# Redesigning a nanobody against a Gottschalkiaceae protein

The target, a nucleotide modification associated domain-containing protein from Gottschalkiaceae: MIEFVEDSEEADNVYVDNNYTYVDNDKIRLHEGICKSLNHMYRAKNADYGDSFTKVREEYPNVVLIHLMEKIERLKTIDKNMTTKVDESREDTLKDIANYCIMELVEMQMENK

The starting nanobody: EVQLVESGGGLVQPGGSLRLSCAASGSTIRPDVSAWYRQAPGKGRELVAGITSSGSTLYADSVKGRFTISRDNAKNTLYLQMNSLRPEDTAVYYCAFLASPEGSDDRILYWGQGTLVTVSS

Predicted structure:
């Protein structure tokens, strides 16, 4: 078991170990939960994310940049309209960005197999 | 079915200019992102430039300052102004539109057949 250290006013749970420090806090648990949620989204849309992304990527390298351009533009639009729109649209857009990045990483790892 | 058609390619001397155009046939789609790719002989395709519906742009380092991507929303036409052309710009140029078909949440990349640009002295 690795002990973690509380090292800032914002850290909730911190443990101390000899020459090595880990931070155990709610952020670690939230990060893991979000990653599981992203994987769930990917599984539910596997036909849309998997084969089609791979096929397009083979013909158009760096197509992930085109998708990210669209998502970043959407974030800018949402942020300009924050006084009139819900945070859930922003969260969905961030999750889409994260999954495009993960999908590209998956493709890179498949190429190394 | 949506088809993208490129035009404006040709033979040009180094230092010259060309303007490429891309239009969708029979299309009512309005792309969220439009882009130009190119494929030089014996190489894979590479992204050259992209433009969002609000006008934000991205360029490959190799073309910055020489190429300008633009879009005429009224004509639903994408352009690439290519200035100070070099032999290494010789390639088939392809346009691409990232858009959602009507009634779908999914983004689809539409692409054309390409137009040949040859830069040679």
């Amino acid at each position: 078991m690795i002990e973690f250290v509380e090292d800032s006013e914002e850290a909730d749970n911190v443990y101390v170990d000899n020459n090595y420090t880990y931070v155990d806090n709610d952020k670690i648990r939230l990060h893991e939960g979000i990653c599981k949620s992203l994987n769930h989204m990917y599984r539910a849309k596997n036909a849309d994310y998997g084969d089609s992304f791979t096929k397009v990527r083979e013909e158009y390298p760096n197509v992930v940049l085109i998708h990210l351009m669209e998502k970043i533009e959407r974030l800018k639009t949402i942020d300009k309209n924050m006084t009139t729109k819900v945070d859930e649209s922003r969260e969905d857009t961030l999750k889409d960005i994260a999954n495009y990045c993960i999908m590209e990483l998956v493709e890179m790892q498949m190429e190394n197999k | 079915e949506v088809q993208l058609v490129e035009s404006g390619g040709g033979l040009v001397q180094p230092g010259g200019s060309l303007r490429l155009s891309c239009a969708a046939s029979g299309s009512t789609i309005r792309p969220d992102v439009s882009a130009w790719y190119r494929q030089a002989p014996g190489k894979g395709r590479e992204l050259v430039a992209g433009i969002t519906s609000s006008g934000s742009t991205l360029y490959a380092d190799s073309v910055k300052g020489r190429f300008t991507i633009s879009r005429d929303n009224a004509k639903n036409t994408l352009y690439l102004q290519m200035n100070s052309l070099r032999p290494e710009d010789t390639a088939v140029y392809y346009c691409a539109f990232l858009a959602s078909p009507e009634g779908s949440d999914d983004r689809i990349l539409y692409w054309g057949q390409g137009t040949l640009v040859t830069v040679s002295s």

The site runs from target Val56 to Glu73. It is mostly helical, with a loop at Tyr60 to Asn62, and mixes hydrophobic side chains with glutamates. Nanobody numbering is sequential. All structures are computed, and every binding outcome is a prediction drawn from them. Each variant is made from, and compared with, the parent: the best design so far.

## G50Y/T57Y/L98R/R107K

Binder Gly50 grazes target Met69, and binder Thr57 has no steady contact. In CDR3, Leu98 packs against target Ile66, His67 and Glu70, and Arg107 forms a salt bridge with that glutamate. The variant is predicted to bind far less avidly than the parent. No reliable pose emerges; burying a charge at position 98 is one possible cause.

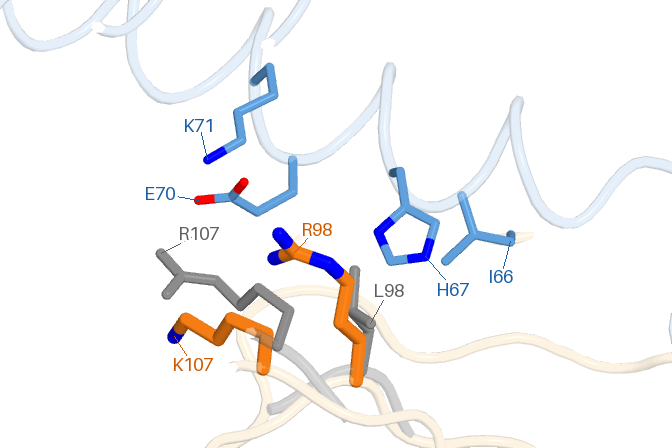
L98R/R107K laid onto the parent's pose near target Ile66, His67, Glu70 and Lys71, with old side chains gray, new ones orange and target residues blue. Only one of the repeated predictions is pictured each time, with dashes for its possible hydrogen bonds; the text follows the consensus of the predictions, so the two can differ.

## D32Y

Asp32, in CDR1, lies against the like-charged target Glu70. Following D32Y, predicted binding is essentially unaltered. Tyrosine keeps the contact without the charge, suggesting that the repulsion costs little.

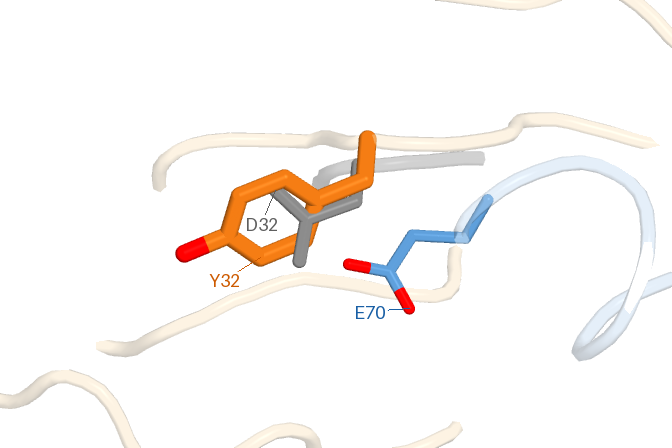
D32Y beside target Glu70.

## S53A

Ser53, in CDR2, has no steady target contact. With S53A installed, the nanobody is expected to be an equivalent binder. Alanine makes no contact either.

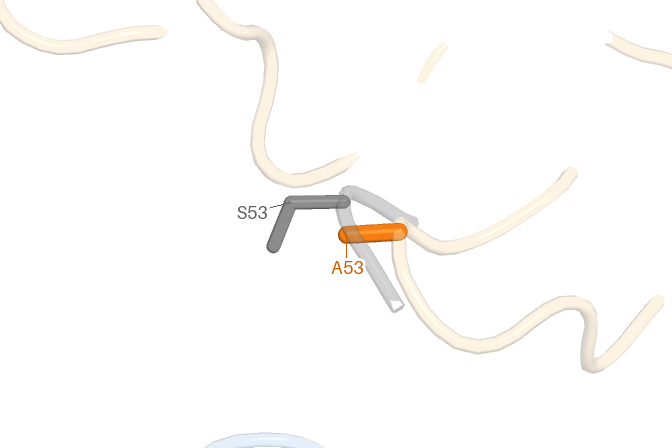
S53A, with no target residue close enough to draw.

## I51D/T52Q/S56V/D106N

In CDR2, Thr52 packs on target Met69 and hydrogen-bonds to target Glu73, while Ile51 and Ser56 skim the surface. CDR3's Asp106 has no steady contact. This variant is expected to bind much less avidly. It has no dependable pose; aspartate at the normally inward-facing position 51 may unsettle the loop.

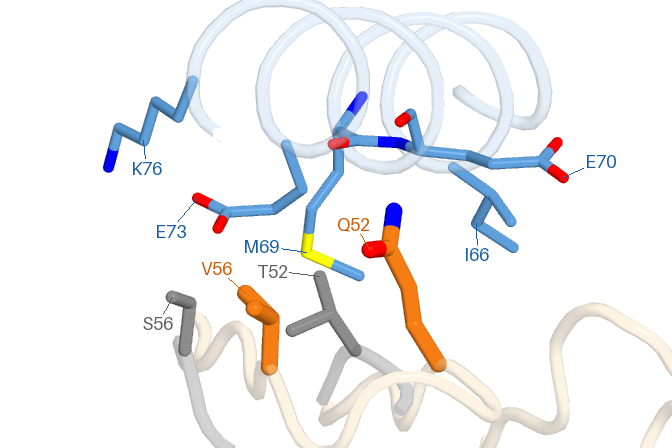
T52Q/S56V near target Ile66, Met69, Glu70, Glu73 and Lys76.

## T52A/S54G/S56M/L109F

Binder Thr52 and Ser54 hydrogen-bond to target Glu73, binder Ser56 brushes the helix, and CDR3's Leu109 rests on target Tyr60. Following these replacements, predicted binding is enhanced, and the variant becomes the parent.

Binder Ala52 and the Gly54 backbone keep contact with target Glu73. The new Met56 packs on target Met69 and Ile72, and the new Phe109 spans target Val56, Tyr60, Val63 and Ile66. Wider hydrophobic coverage probably helps, though no single replacement can be credited.

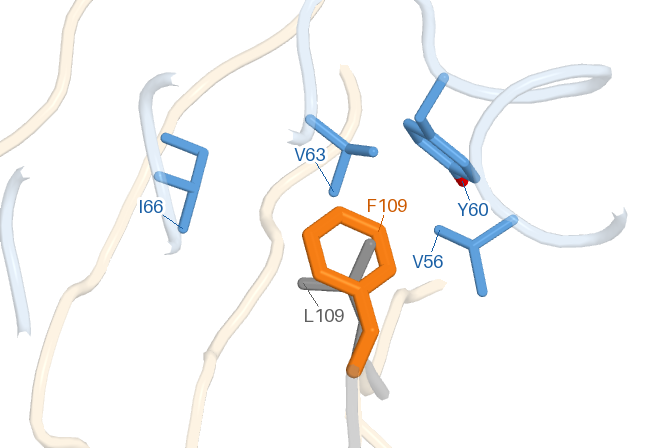
L109F among target Val56, Tyr60, Val63 and Ile66.

## A35I/G54R/M56A/R107Q

Binder Ala35 grazes target Ile66, and binder Gly54 bonds to target Glu73. The binder's Met56 covers target Met69 and Ile72, while its Arg107 pairs with target Glu70. With all four replaced, the nanobody is predicted to be an inferior binder.

The new Ile35 packs on target Ile66 and the new Arg54 reaches target Thr77. These gains apparently cannot offset losing the methionine packing, the salt bridge and part of binder Leu98's contact.

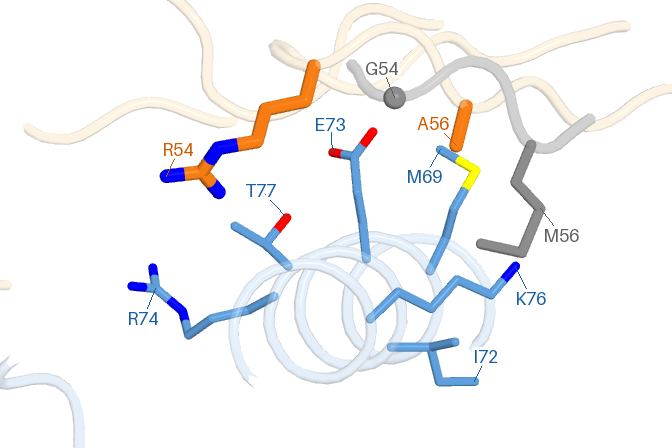
M56A/G54R near target Met69, Ile72, Glu73, Arg74, Lys76 and Thr77.

## F109M

Binder Phe109 covers target Val56, Tyr60, Val63 and Ile66. The F109M variant is predicted to bind about as well as the parent. Methionine keeps only the valine contacts, so an aromatic ring seems optional.

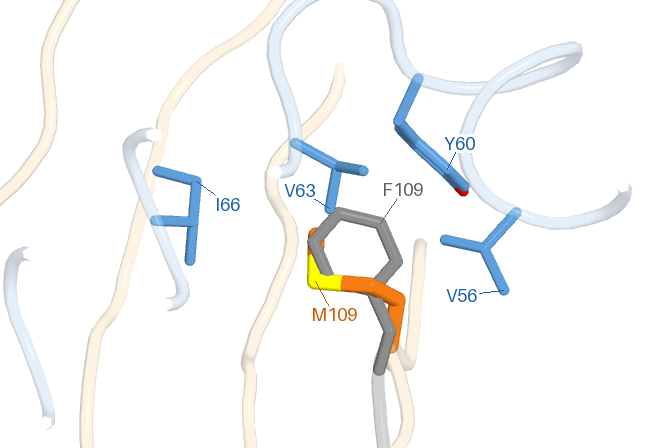
F109M among target Val56, Tyr60, Val63 and Ile66.

## G55I/R107L

Binder Gly55 lightly touches target Glu73, and binder Arg107 bridges to target Glu70. Following G55I/R107L, predicted binding is reduced. Isoleucine finds no steady partner, and leucine packs on the glutamate without complementing its charge. The missing salt bridge is a likely cost, though losing glycine may also strain CDR2.

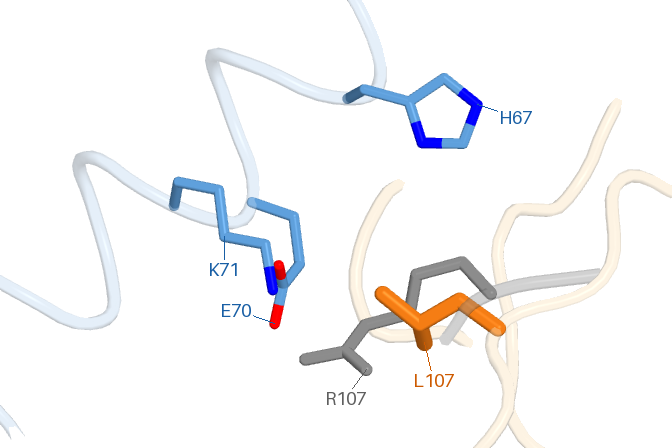
R107L near target His67, Glu70 and Lys71.

## R107K

Binder Arg107 pairs with target Glu70 but also lies near the positive target Lys71. With R107K installed, the nanobody is expected to be a superior binder, and it becomes the parent.

Lysine keeps the salt bridge without the close approach to target Lys71, which plausibly explains the gain. Its earlier appearance in G50Y/T57Y/L98R/R107K shows how companions can mask a useful replacement.

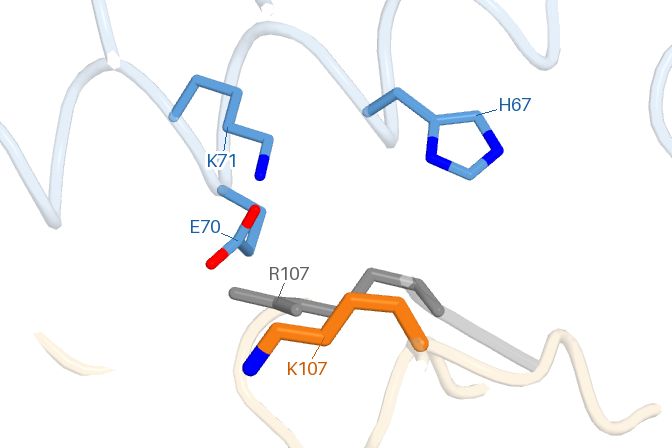
R107K near target His67, Glu70 and Lys71.

## E102P

Glu102, in CDR3, has no steady partner on the target. The E102P variant is expected to match the parent's binding. Proline also stays clear, and the loop seems to tolerate its rigidity.

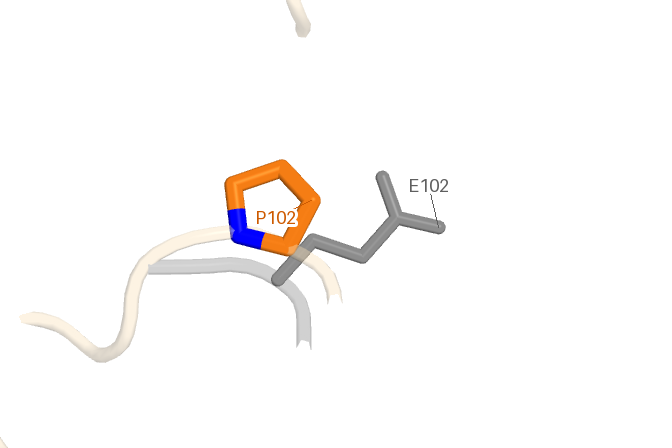
E102P, with no target residue within drawing range.

## V33L/A52G

CDR1's Val33 packs against target Ile66, Met69 and Glu70, and binder Ala52 against target Glu73. Following V33L/A52G, predicted binding is sharply reduced. No convincing pose remains. Leucine may crowd a snug central position, or glycine may loosen CDR2.

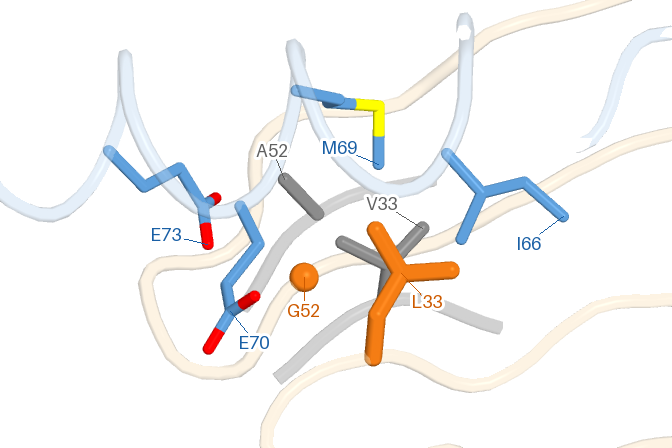
V33L/A52G near target Ile66, Met69, Glu70 and Glu73.

## T28I

Thr28, in CDR1, lies outside the interface. With T28I installed, the nanobody is predicted to be an equivalent binder. Isoleucine likewise finds nothing to pack against.

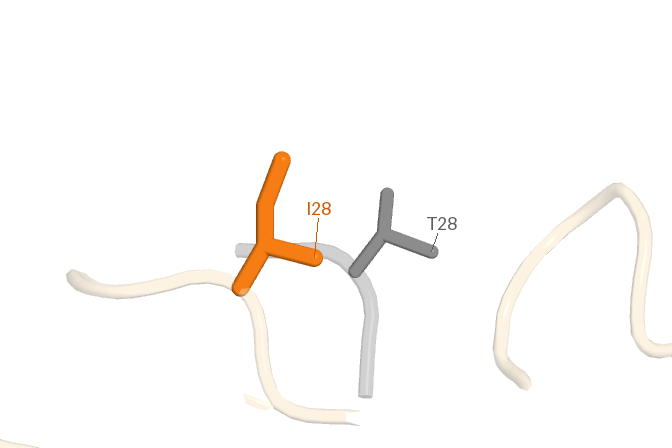
T28I, with no target residue near enough to show.

## L58Y/I108H

CDR2's Leu58 packs on target Leu65 and Met69, while CDR3's Ile108 has no steady contact. This variant is predicted to bind more avidly, and both replacements carry forward.

Tyrosine covers the same residues, and histidine makes no steady contact. The binder's Met56 gains a backbone hydrogen bond to target Glu73, while its Phe109 loses target Ile66. That bond also appears with the neutral T28I, so the contacts do not clearly explain the gain.

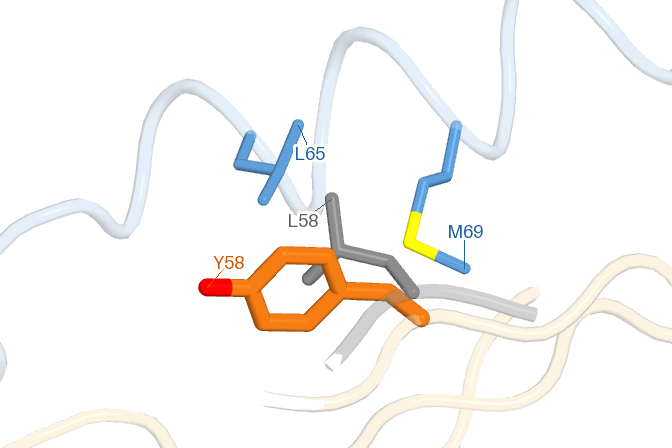
L58Y against target Leu65 and Met69.

## G55K/L98S

Binder Gly55 skims target Glu73, and binder Leu98 sits against target Ile66, His67 and Glu70. Following G55K/L98S, predicted binding is greatly reduced, with no reliable pose. Serine probably leaves a central gap, but the glycine replacement could contribute too.

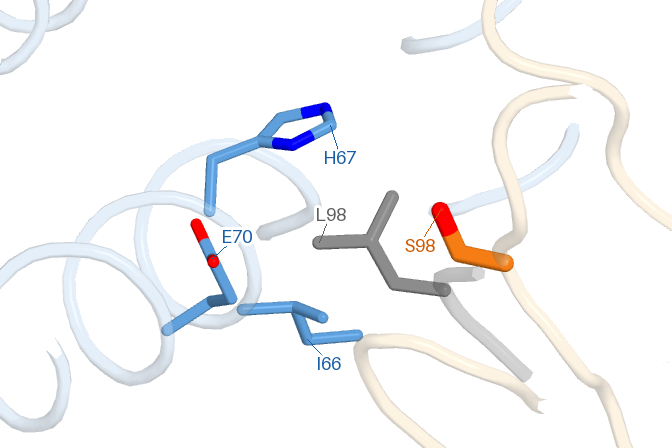
L98S near target Ile66, His67 and Glu70.

## I51V/G54N/Y58R/F109M

Binder Ile51 and Gly54 only brush the helix. The binder's Tyr58 covers target Leu65 and Met69, and its Phe109 covers target Val56, Tyr60 and Val63. With these replacements, the nanobody is expected to be a far inferior binder. The pose is uncertain. F109M alone is tolerated in an earlier parent, so suspicion falls on CDR2, perhaps on arginine facing a hydrophobic patch.

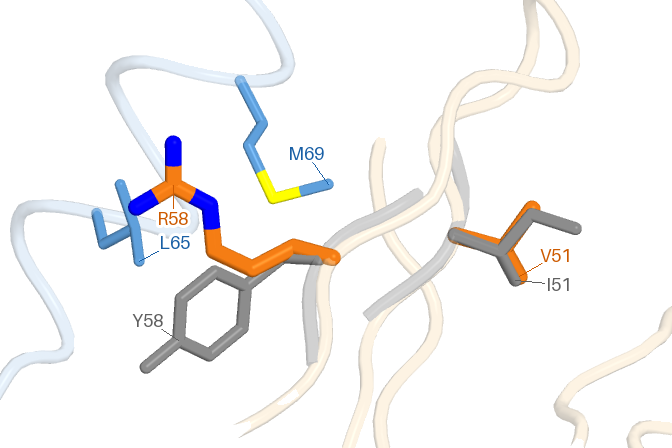
Y58R/I51V laid onto the parent's pose near target Leu65 and Met69.

## A52S/G54S/K107S/F109L

Binder Ala52 and Gly54 sit by target Glu73, binder Lys107 pairs with target Glu70, and binder Phe109 covers the patch around target Val63. The variant is predicted to bind less avidly than the parent.

The new serines hydrogen-bond to target Glu70, Glu73 and Lys76, but the salt bridge is gone and leucine scarcely reaches the patch. Exposed hydrogen bonds compete with water and probably make poor compensation.

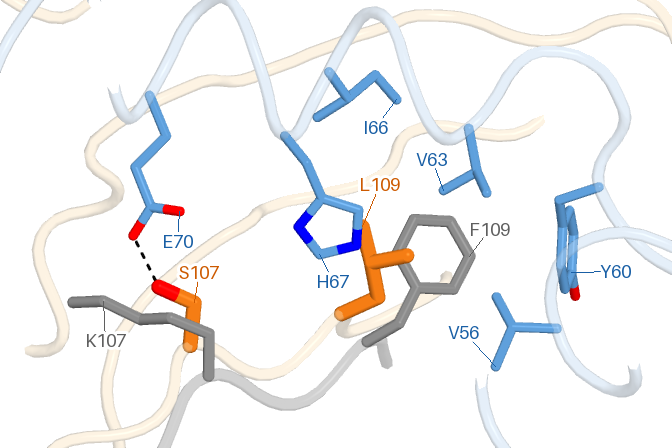
F109L/K107S near target Val56, Tyr60, Val63, Ile66, His67 and Glu70.

## D32L/A35F/G50Y/I51L

Binder Asp32 touches target Glu70, while binder Ala35, Gly50 and Ile51 graze target Ile66 or Met69. Following these replacements, predicted binding falls steeply, and no credible pose is found. Rings at positions 35 and 50 may lack room; both variants containing G50Y lose their pose.

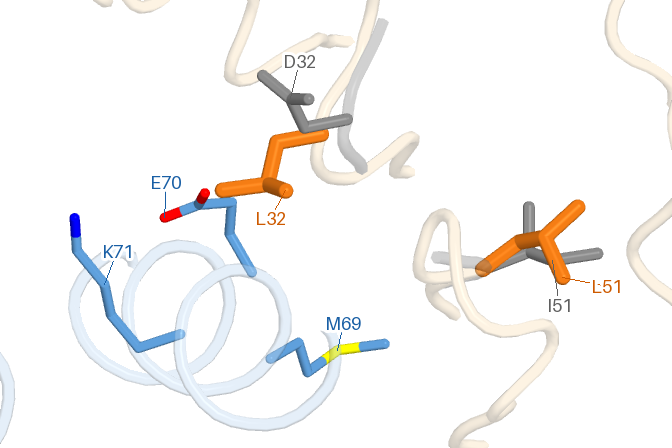
D32L/I51L laid onto the parent's pose near target Met69, Glu70 and Lys71.

## A52V/M56Y

Binder Ala52 touches target Glu73, and binder Met56 lies across target Met69, Ile72 and Glu73. With A52V/M56Y installed, the nanobody is predicted to be a much inferior binder. Valine adds contact with target Met69, but tyrosine hardly meets the helix, and binder Phe109 leaves target Tyr60. Flexible methionine probably fits where a rigid ring cannot, although valine may share responsibility.

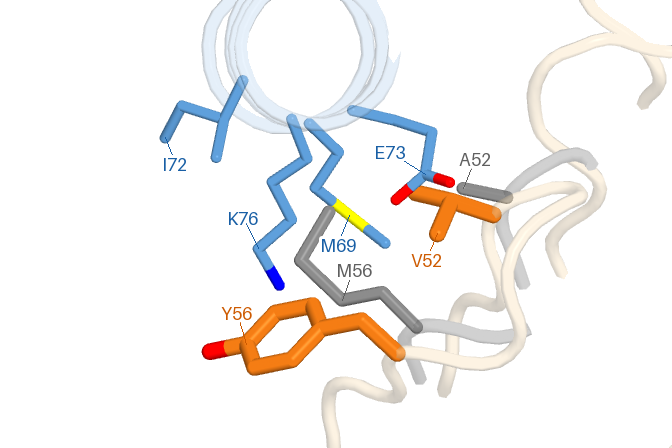
M56Y/A52V near target Met69, Ile72, Glu73 and Lys76.

## D32K/I51Q/G54H/G55Y

Binder Asp32 lies against target Glu70, while binder Ile51, Gly54 and Gly55 skim target Met69 or Glu73. The variant is expected to bind far less avidly. Lysine touches the glutamate without forming a salt bridge, and binder Met56 loses its hold on target Met69 and Glu73. The CDR2 replacements may reshape that loop.

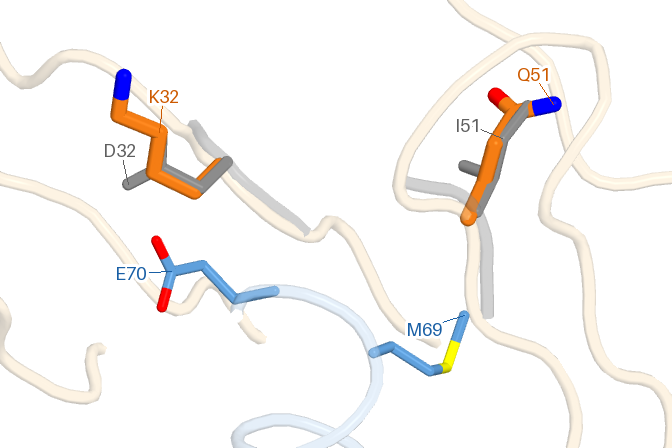
D32K/I51Q near target Met69 and Glu70.

## The best design

The best design carries T52A/S54G/S56M/L58Y/R107K/I108H/L109F. It is predicted to bind far better than the starting nanobody, with moderate confidence in the modelled interface.

Its sequence: EVQLVESGGGLVQPGGSLRLSCAASGSTIRPDVSAWYRQAPGKGRELVAGIASGGMTYYADSVKGRFTISRDNAKNTLYLQMNSLRPEDTAVYYCAFLASPEGSDDKHFYWGQGTLVTVSS

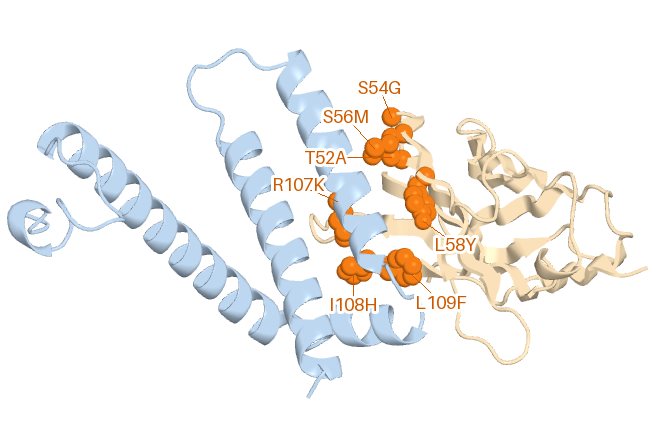
The final complex, with the target pale blue, the binder pale orange and side chains that differ from the start as orange spheres.

## What this target wants

The predictions favor hydrophobic coverage of the helix. Binder Val33, Leu47 and Leu98 meet target Ile66, while binder Met56 and Tyr58 flank target Met69. At binder position 109, phenylalanine or methionine suits target Val56 and Val63.

Around target Tyr60, the favored designs retain framework Tyr37, Arg45 and Trp111, with the arginine bridging to target Glu59; these positions are never varied. Target Glu70 is best served by lysine at binder position 107, and target Glu73 can be met by alanine at position 52 and a backbone hydrogen bond.

The predictions disfavor removing the binder's charge at 107, making 98 polar, enlarging 50, or replacing Ile51 or Gly55, though all these warnings come from combined replacements. Single replacements at binder positions 28, 32, 53 and 102 make little predicted difference.